Interviewer: The target is a membrane-bound lysozyme inhibitor of c-type lysozyme from Roseobacteraceae, and the sequence may be one domain of it: MNTLAFKSTLLAAALTCGASVAAAGTLRCLAQEQCRGDAEAMCAPSSLEIEVRKQNGYNRLWIDKQGPYSADYSLEGSDKRWRVEAFGGQHRLDLKADGQFVYLGNRGKRYSGQCEGQV
The starting binder is a nanobody: EVQLLESGGGLVQPGGSLRLSCAASGRTSSIYAMGWFRQAPGKGREFVATIYRIFGTTYYGDSVKGRFTISRDNSKNTAYLQMNSLRAEDTAVYYCAANVRFGLDSTDEEDYDYWGQGTQVTVSS

Predicted complex (target, then binder):
């Protein structure tokens, strides 16, 4: 759980402008494409969203806004990898250093796209 | 290579409003975040606001929260800074900046790769 650092608000206290905006520690990914694991070009547009946070030392994922799911994190060279058991199977999120991702879901489905943020 | 062009600066009275624009051109598909920084006379550059490309997530400096709003128009590769309830302390040169490297903290000026020339905002009675 990321607690926002509370900045000094001396001016804000005098002006009563109060709302703090939640900050960093969230990686968000949007799929552009989903494919089956076949050799064929069986791909379609996708809008699957994945969110990754580290909360209290645990890596947690939300997949299409469902979760959190606990994930096992590993670093594979320069690539980041999260493994999670969800939806009756084992799933995997692979993140490249340039922000591209691949998400492997059930039944041979593969999602790919781009992430933003950091965790 | 990315080029950034700011516009919309000027002279305004305290309590007034201005809207700054930053048009990006070139390799705009490489942009992860666009942001605004400002530099008042004799001071260092201060973070104002940033907006991420894909989800439109926004962050604001403490001194402008609740008064300034950053937005973007993806079809025009343009970011906007709506500045309301302006104060004398908002007087500064405002710089647009673009971050093209993944995984960086978009609130630090060192993490921005491309910068505009700046536009002057003066708040004076």
């Amino acid at each position: 759980m990321n607690t926002l650092a509370f900045k000094s608000t001396l001016l804000a206290a005098a002006l009563t402008c109060g709302a703090s905006v939640a900050a960093a520690g969230t990686l968000r990914c949007l799929a552009q494409e989903q494919c089956r694991g076949d050799a064929e070009a069986m791909c379609a547009p996708s809008s699957l969203e994945i969110e990754v946070r580290k909360q209290n030392g645990y890596n947690r994922l939300w997949i299409d806004k469902q979760g959190p799911y606990s994930a096992d994190y590993s670093l594979e060279g320069s690539d980041k990898r999260w493994r999670v058991e969800a939806f009756g199977g084992q799933h995997r999120l692979d993140l490249k250093a340039d922000g591209q991702f691949v998400y492997l879901g059930n039944r041979g489905k593969r999602y790919s796209g781009q992430c933003e943020g950091q965790v | 290579e990315v080029q950034l062009l700011e516009s919309g600066g000027g002279l305004v009275q305290p309590g007034g409003s201005l809207r700054l624009s930053c048009a990006a051109s070139g390799r705009t598909s490489s942009i992860y975040a666009m942001g605004w920084f400002r530099q008042a006379p004799g001071k260092g550059r201060e973070f104002v606001a940033t907006i991420y490309r894909i989800f439109g997530t926004t962050y604001y400096g403490d001194s402008v929260k609740g008064r300034f709003t950053i937005s973007r128009d993806n079809s025009k590769n343009t970011a906007y800074l709506q500045m309301n309830s302006l104060r004398a302390e908002d007087t500064a040169v405002y710089y647009c900046a673009a971050n093209v490297r993944f995984g960086l903290d978009s609130t630090d000026e060192e993490d921005y790769d491309y910068w505009g020339q700046g536009t002057q905002v003066t708040v004076s009675s």
Where does this binder sit, and how do we know?

Designer: Residues are numbered sequentially along each chain as shown. Nobody has measured binding here; the poses and the effects of every mutation come from a structure prediction model. In the starting pose, all three binder loops meet a surface built largely from target strands.

The second loop, CDR2, does much of the work. Phe55 packs on the target's Arg28, Cys29, Leu30, Glu49 and Glu116, and its backbone hydrogen-bonds to Glu116. Ile54 packs on Leu30, Gln114 and Glu116, also with a backbone hydrogen bond to Glu116. Arg53 makes another backbone hydrogen bond to Glu116, Tyr52 packs on Glu116 and Gly117, and Thr57 hydrogen-bonds to Arg28. From CDR3, Phe102 packs on Leu27, Leu95, Asp98, Gly99, Cys115 and Glu116. From CDR1, the Tyr32 side chain hydrogen-bonds to Gln114 and to the backbone of Asp98.

Interviewer: Start with I54H + F102I. How would this pair change the binder's engagement with the target?

Designer: It is predicted to weaken engagement, by a large margin, so the starting design remains the running best. Ile54 and Phe102 both pack on the target, one from CDR2 and one from CDR3. With both replaced, the model no longer settles on a reliable placement, so no contacts can be read for His54 or Ile102. A likely reason is that histidine is more polar than isoleucine, while isoleucine lacks the flat ring of phenylalanine. The two effects can't be separated.

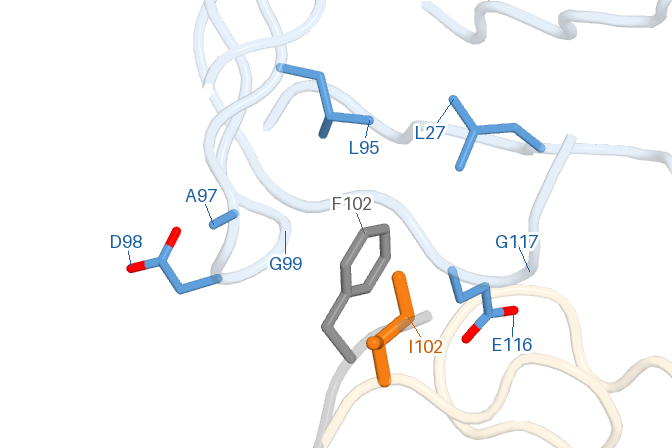
Close-up of F102I, with the old side chain in gray, the new one in orange and target residues in blue, including Leu27, Leu95, Asp98 and Glu116. Throughout, dashed lines are the polar contacts of just the one model drawn; only those that persist from model to model count as bonds in the text.

Interviewer: Can Y32R + F55N be regarded as beneficial for engagement of the target?

Designer: No, the pair is predicted to be strongly detrimental, and it is not kept. Tyr32 gives up its hydrogen bonds to Gln114 and the Asp98 backbone, and Phe55 gives up its packing around Leu30 and Glu116. The model offers no trustworthy position for either replacement. Asparagine is small and polar, so it probably can't fill the space that the phenylalanine ring covers. What arginine does at 32 can't be judged from this pair.

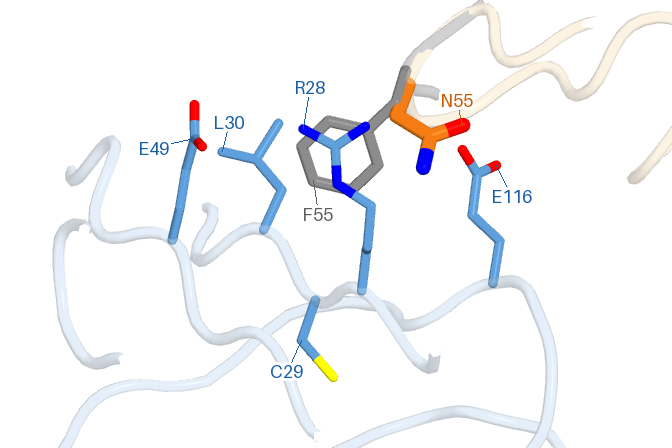
Close-up of F55N, with the target's Arg28, Cys29, Leu30, Glu49 and Glu116.

Interviewer: What happens to binding in the Y32F + F55E variant?

Designer: It likely goes down, and by a lot, so the running best stands. Y32F removes only the hydroxyl group, and with it the side chain's means of hydrogen bonding to Gln114 and Asp98. F55E is the more drastic swap: a greasy ring becomes a negative charge at a spot beside the target's Glu49 and Glu116. Repulsion there is a plausible cause, though the binder's placement is too uncertain to show it.

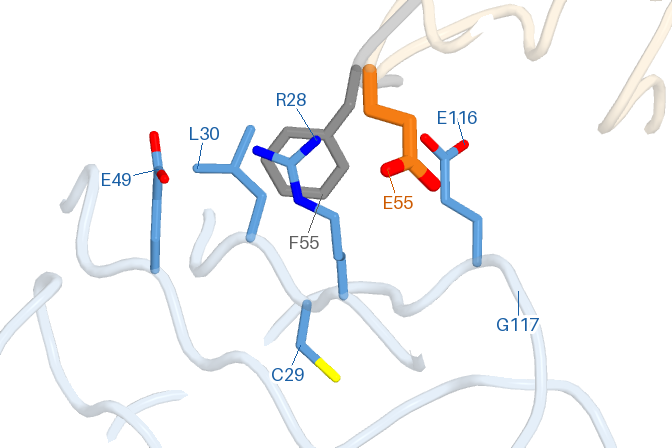
Close-up of F55E, with target residues including Arg28, Leu30, Glu49 and Glu116.

Interviewer: Is Y32G + G56D expected to increase the affinity of the binder for the target?

Designer: No; a large decrease is expected, and neither mutation is carried forward. Y32G deletes the whole side chain that hydrogen-bonds to Gln114 and the Asp98 backbone. Gly56, in CDR2, lies close to the target's Glu116 with little real contact, and G56D puts a negative charge near that glutamate. Lost hydrogen bonds and like charges could each contribute, but the model gives no dependable pose from which to apportion the blame.

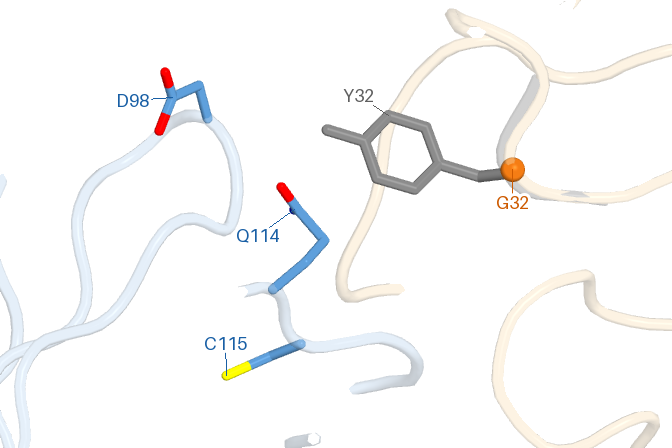
Close-up of Y32G, with the target's Asp98, Gln114 and Cys115.

Interviewer: Would you be so kind as to tell me whether the F55W + T57W variant binds the target more tightly or more loosely than the running best does?

Designer: Much more loosely, according to the prediction, so it is set aside. Phe55 packs closely between Leu30 and the two glutamates, and Thr57 hydrogen-bonds to Arg28. Tryptophan keeps an aromatic ring at 55 but is larger, and at 57 it is far bulkier than threonine. Crowding is the likeliest explanation. The resulting interface is too poorly defined to say which tryptophan matters more.

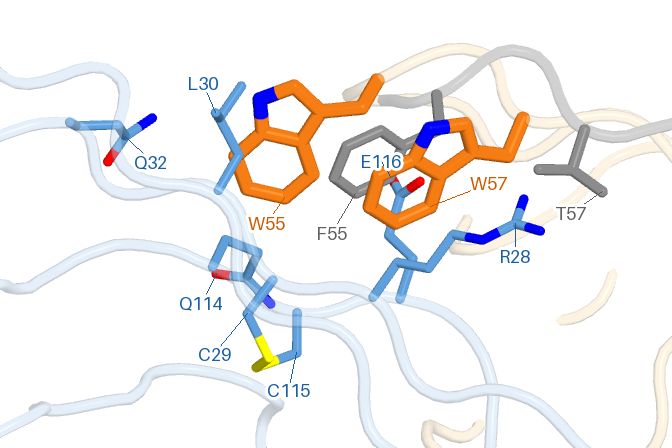
Close-up of F55W + T57W, with target residues including Arg28, Leu30, Gln114 and Glu116.

Interviewer: F55Y + G56A looks gentler. How would it change the binder's engagement with the target?

Designer: It is predicted to weaken engagement, again by a large margin, and the running best is unchanged. Tyrosine is phenylalanine plus a hydroxyl, and alanine is glycine plus a methyl group. Phe55 has extensive packing to lose, while Gly56 only skims Glu116. The added hydroxyl may be unwelcome where the ring is packed, or the extra methyl may disturb a tight loop. The model doesn't place the variant well enough to choose between them.

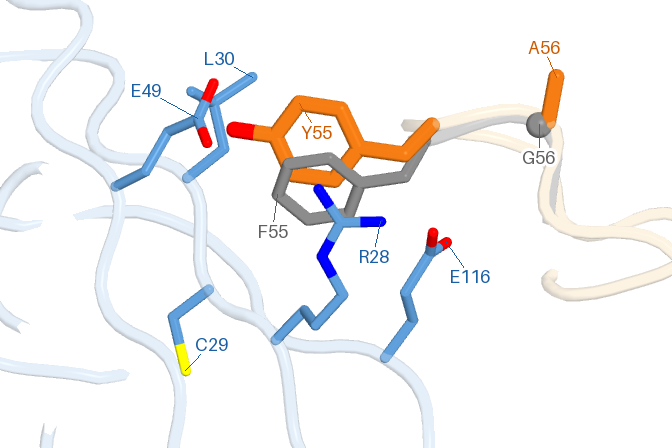
Close-up of F55Y + G56A, with the target's Arg28, Cys29, Leu30, Glu49 and Glu116.

Interviewer: Can Y32K + F102V be regarded as beneficial for engagement of the target?

Designer: No, it is predicted to be detrimental, though less severely than the pairs so far, and it is not kept. This time there is a pose to read, and it has shifted. Lys32 stays near Asp98 and Gln114 without a definite hydrogen bond. Val102 merely grazes Ala97, where Phe102 had packed across six residues. Leu104 gains packing on Gly99 and Glu116, but Phe55 loses Glu49. Valine is probably too small to replace the broad contact of the ring.

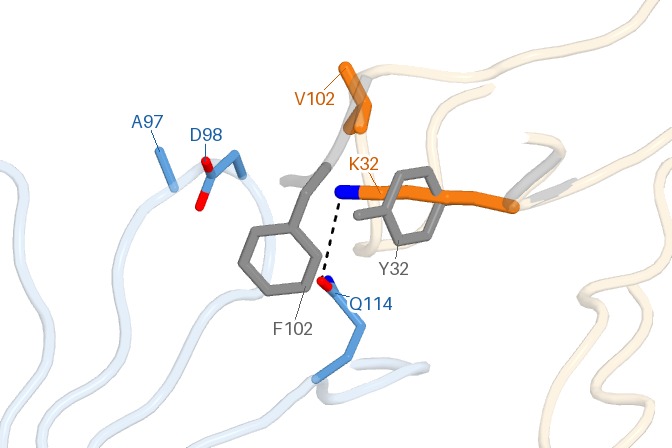
Close-up of Y32K + F102V, with the target's Ala97, Asp98 and Gln114.

Interviewer: What happens to binding in the Y59G + L104V variant?

Designer: It likely goes up, so both mutations are carried forward into a new running best. Neither residue explains this directly. Tyr59 had only slight contact with the target's Ala23 and Ala24, and Gly59 lies just as loosely near Ser20 and Val21. Leu104 had brushed Gln118, and Val104 has no lasting contact. But the pose shifts: the binder's Phe47 now packs on Ala19, Thr57 packs on Ala22, and Thr58 forms a backbone-to-backbone hydrogen bond with Ala22. Trimming two side chains may have allowed this closer fit, but which one matters is unresolved.

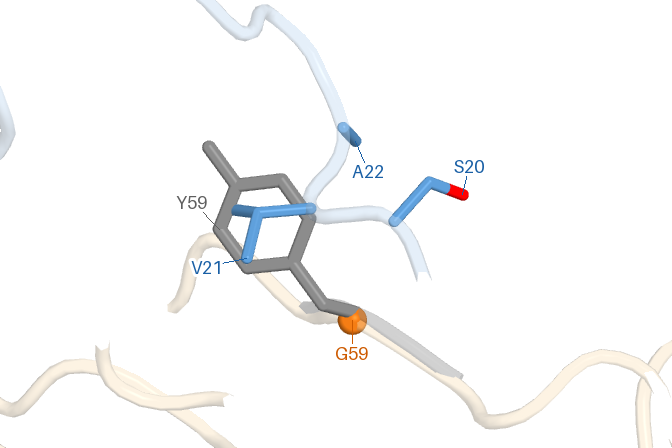
Close-up of Y59G, with the target's Ser20, Val21 and Ala22.

Interviewer: On that background, is Y32R + N99L expected to increase the affinity of the binder for the target?

Designer: Yes, an increase is expected, and both mutations join the running best. In the shifted pose Tyr32 had only loose contacts around Asp98 and Glu116. Arg32 now hydrogen-bonds through its side chain to the Asp98 backbone. Residue 99, in CDR3, has no steady target contact before or after.

The rest is a trade. Tyr52 gains packing on Gly117 and Thr57 regains its hydrogen bond to Arg28, while Arg53, Thr58 and Tyr60 lose backbone hydrogen bonds to Glu116, Ala22 and Ser20. Arginine's long, positively charged side chain plausibly suits this acidic edge, but the contacts don't settle how much N99L adds.

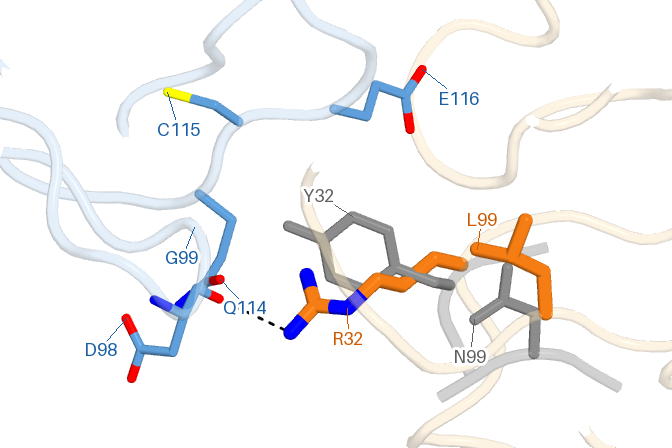
Close-up of Y32R + N99L, with target residues including Asp98, Gln114 and Glu116.

Interviewer: Would you tell me whether the Y52Q + V104Y variant binds more tightly or more loosely than the running best does?

Designer: Far more loosely, by the prediction, so Tyr52 and Val104 stay. Tyr52 packs on Glu116 and Gly117, and glutamine has no ring to do the same. Val104 lies near Gln118 with little contact, and tyrosine there is much larger. Either the lost ring or the added bulk could be responsible; the model finds no convincing pose that would tell them apart.

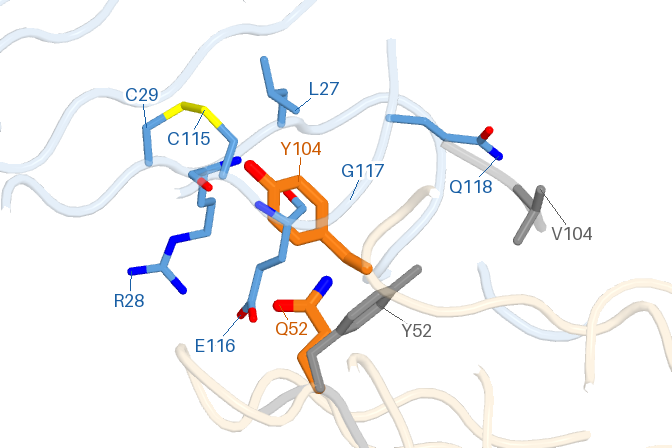
Close-up of Y52Q + V104Y, with target residues including Arg28, Glu116, Gly117 and Gln118.

Interviewer: How would F55R + T58S change the binder's engagement with the target?

Designer: It is predicted to weaken engagement greatly, and the running best holds. Thr58 only touches the edge of Ala22, and serine is a modest change. Phe55 has far more at stake. An arginine there could in principle attract Glu49 and Glu116, but it would also sit near the target's own Arg28. The likelier reading is that charge doesn't substitute for a greasy ring here, although the new contacts themselves can't be resolved.

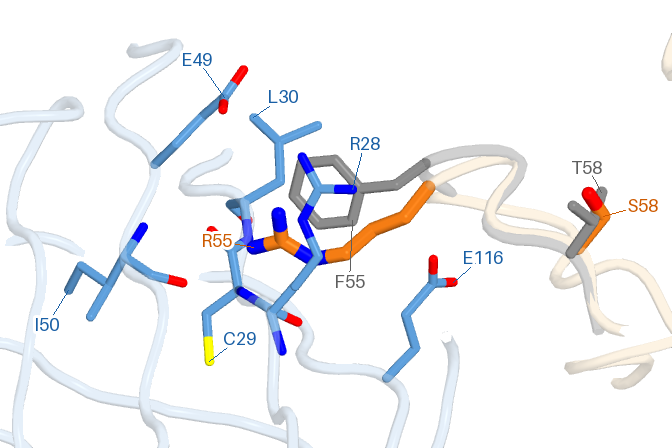
Close-up of F55R + T58S, with target residues including Arg28, Leu30, Glu49 and Glu116.

Interviewer: Can T50L + F55N be regarded as beneficial for engagement of the target?

Designer: No, it is predicted to be strongly detrimental, and neither mutation is kept. Thr50 has no steady contact with the target, so its direct role looks small, though a leucine could still disturb the loop. F55N has now appeared with two different partners and on two backgrounds, with a large predicted loss each time. That makes the small, polar asparagine a reasonable suspect, without proving it acts alone.

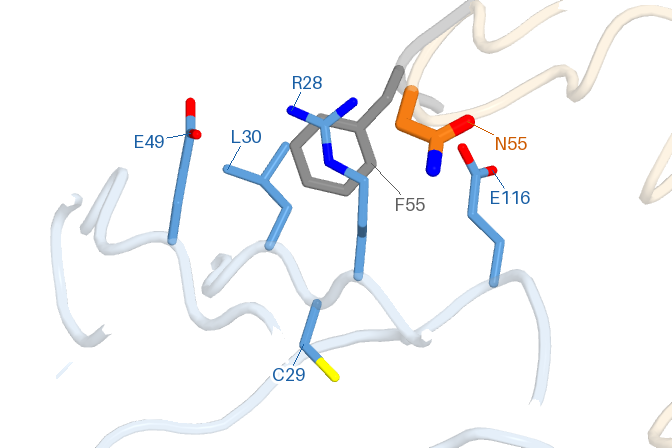
Close-up of F55N, with the target's Arg28, Cys29, Leu30, Glu49 and Glu116.

Interviewer: What happens to binding in the R32N + Y52E variant?

Designer: It likely goes down, and sharply, so Arg32 and Tyr52 remain. Here the contacts are readable. Asn32 loses the hydrogen bond to the Asp98 backbone and touches nothing steadily. Glu52 gives up packing on Glu116 and Gly117 and instead forms a salt bridge with the target's Arg36. The pose shifts, and Thr57 loses its hydrogen bond to Arg28. A negative charge probably fits poorly beside Glu116, and the new salt bridge evidently doesn't make up for what is lost.

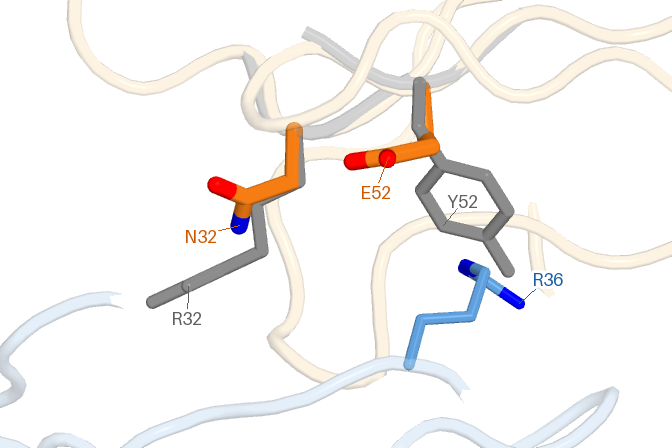
Close-up of R32N + Y52E, with the target's Arg36.

Interviewer: Is F102L + D105I expected to increase the affinity of the binder for the target?

Designer: No; a large decrease is expected, and the running best is unchanged. Leucine is still greasy, but it lacks the ring that lets Phe102 pack on Leu27, Leu95 and their neighbors. Asp105 only comes close to Gln118, so its direct loss should be minor, though isoleucine swaps a charge for a greasy surface. The model can't place the variant firmly, and the two mutations stay entangled.

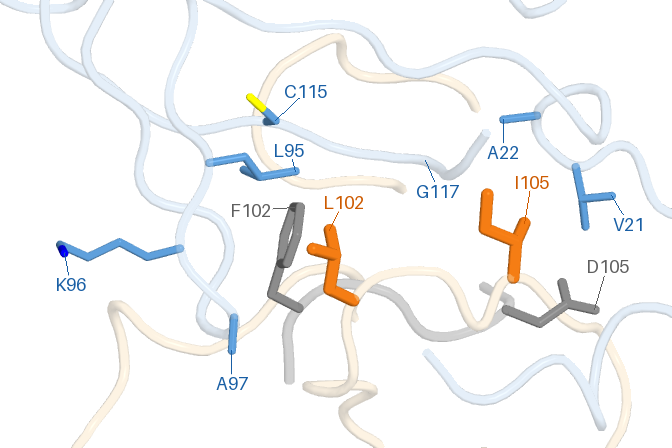
Close-up of F102L + D105I, with target residues including Leu95, Ala97, Cys115 and Gly117.

Interviewer: And F55H + D105Y: more tightly or more loosely than the running best?

Designer: Much more loosely, the model suggests, and it goes no further. Histidine has a ring, but a smaller and more polar one than phenylalanine, which may suit the packing around Leu30 badly. D105Y also replaces a small charged residue with a large aromatic one near Gln118. With no settled interface to inspect, the shares of the two can't be assigned.

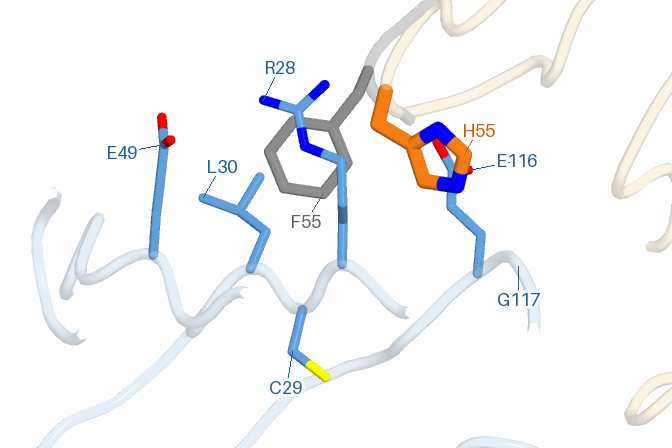
Close-up of F55H, with target residues including Arg28, Leu30, Glu49 and Glu116.

Interviewer: How would G59L + F102L change the binder's engagement with the target?

Designer: It is predicted to weaken engagement by a large margin, so neither mutation is adopted. Gly59 has slight contact with Ser20, and what leucine does there is unclear. F102L has now been predicted to lose heavily beside two different partners. The missing aromatic ring is the common thread, though once more it isn't tested by itself, and the variant's pose is too doubtful to add detail.

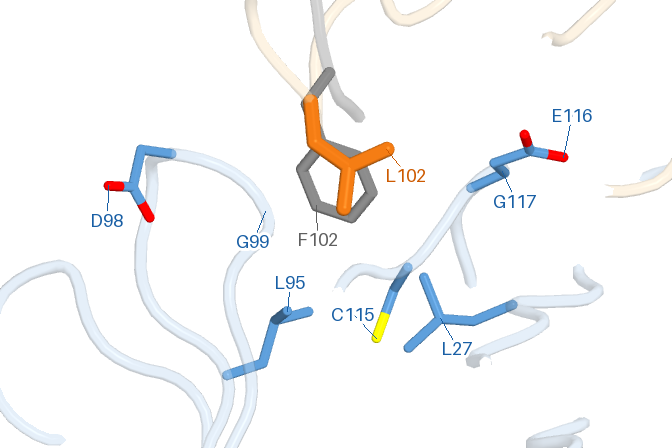
Close-up of F102L, with target residues including Leu27, Leu95, Asp98 and Glu116.

Interviewer: Can F55V + F102M be regarded as beneficial for engagement of the target?

Designer: No, it is predicted to be highly detrimental, and both phenylalanines stay. This design changes the two broadest packing residues together. Valine is much smaller than phenylalanine, and methionine is greasy and flexible but not aromatic. Losing both rings probably strips away much of the contact on either side of Glu116. The model reaches no firm pose, so the damage can't be divided.

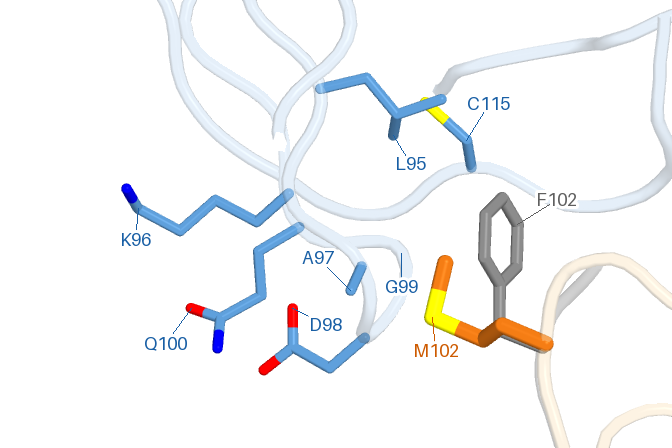
Close-up of F102M, with target residues including Leu95, Asp98, Gly99 and Cys115.

Interviewer: What happens to binding in the G59Y + D111N variant?

Designer: It likely goes up, and both mutations enter the running best. G59Y restores the residue the starting design had, but in a different setting. Gly59 had only grazed Ser20, whereas Tyr59 now packs on Ala22 and Ala23. Those are small, greasy residues, a surface on which an aromatic ring can plausibly rest. Residue 111, in CDR3, has no steady target contact as aspartate or asparagine, so any contribution from D111N is not explained by the contacts.

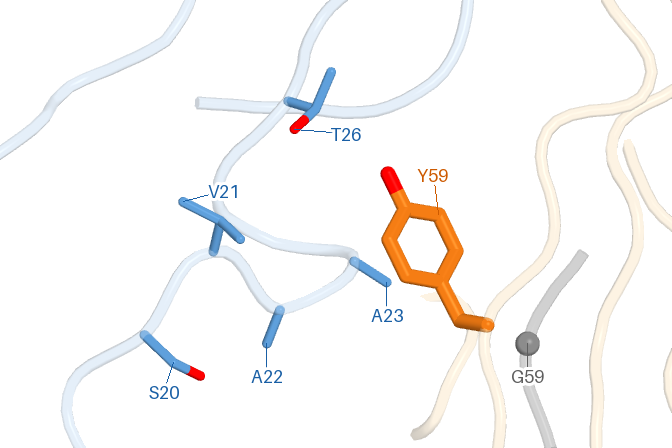
Close-up of G59Y, with target residues including Ser20, Ala22, Ala23 and Thr26.

Interviewer: So which design comes out on top, and how does it differ from the start?

Designer: The last running best does. It carries Y32R + N99L + L104V + D111N relative to the start, with Tyr59 back in place. It is predicted to be far better than the starting design, though confidence in its modelled interface is only moderate. Its sequence: EVQLLESGGGLVQPGGSLRLSCAASGRTSSIRAMGWFRQAPGKGREFVATIYRIFGTTYYGDSVKGRFTISRDNSKNTAYLQMNSLRAEDTAVYYCAALVRFGVDSTDEENYDYWGQGTQVTVSS

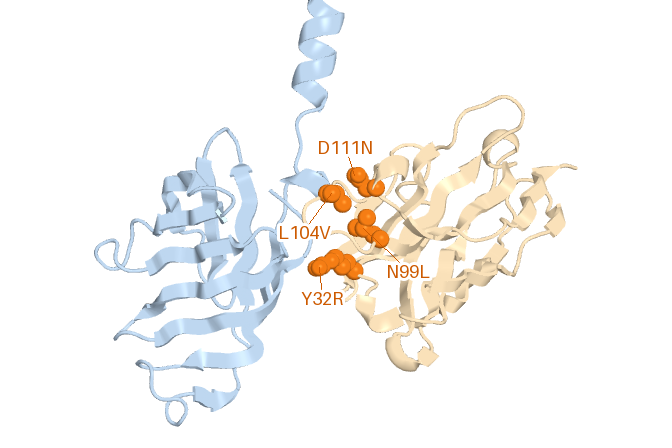
The whole final complex, with the target in pale blue, the binder in pale orange and the side chains that differ from the start as orange spheres.

Interviewer: What does this target want from a binder?

Designer: The predictions favor two phenylalanines above all. At 55, the ring packs among Arg28, Cys29, Leu30, Glu49 and Glu116. Asparagine, glutamate, tryptophan, tyrosine, arginine, histidine and valine all come with large predicted losses, so neither a ring alone nor greasiness alone seems enough. At 102, isoleucine, valine, leucine and methionine all come with losses, which favors an aromatic side chain over an aliphatic one. Every one of these mutations has a partner, so the patterns are persuasive rather than proven.

Around them, the predictions favor a greasy residue at 54, against Leu30 and Glu116, and tyrosine at 52, against Glu116 and Gly117. Position 57 seems to want a small side chain that can hydrogen-bond to Arg28. At 32, arginine reaching the Asp98 backbone looks best in the later pose; glycine, phenylalanine, lysine and asparagine all appear in losing pairs. At 59, tyrosine on Ala22 and Ala23 is favored in the final setting, although glycine was part of an earlier gain.

As for what to avoid, negative charge near Glu116 is a poor bet: glutamate at 55 or 52 and aspartate at 56 all sit in designs with large predicted losses. Extra bulk in the tight part of CDR2 also looks risky. Finally, residues 99 and 111 changed within improved designs without touching the target, so their value remains an open question.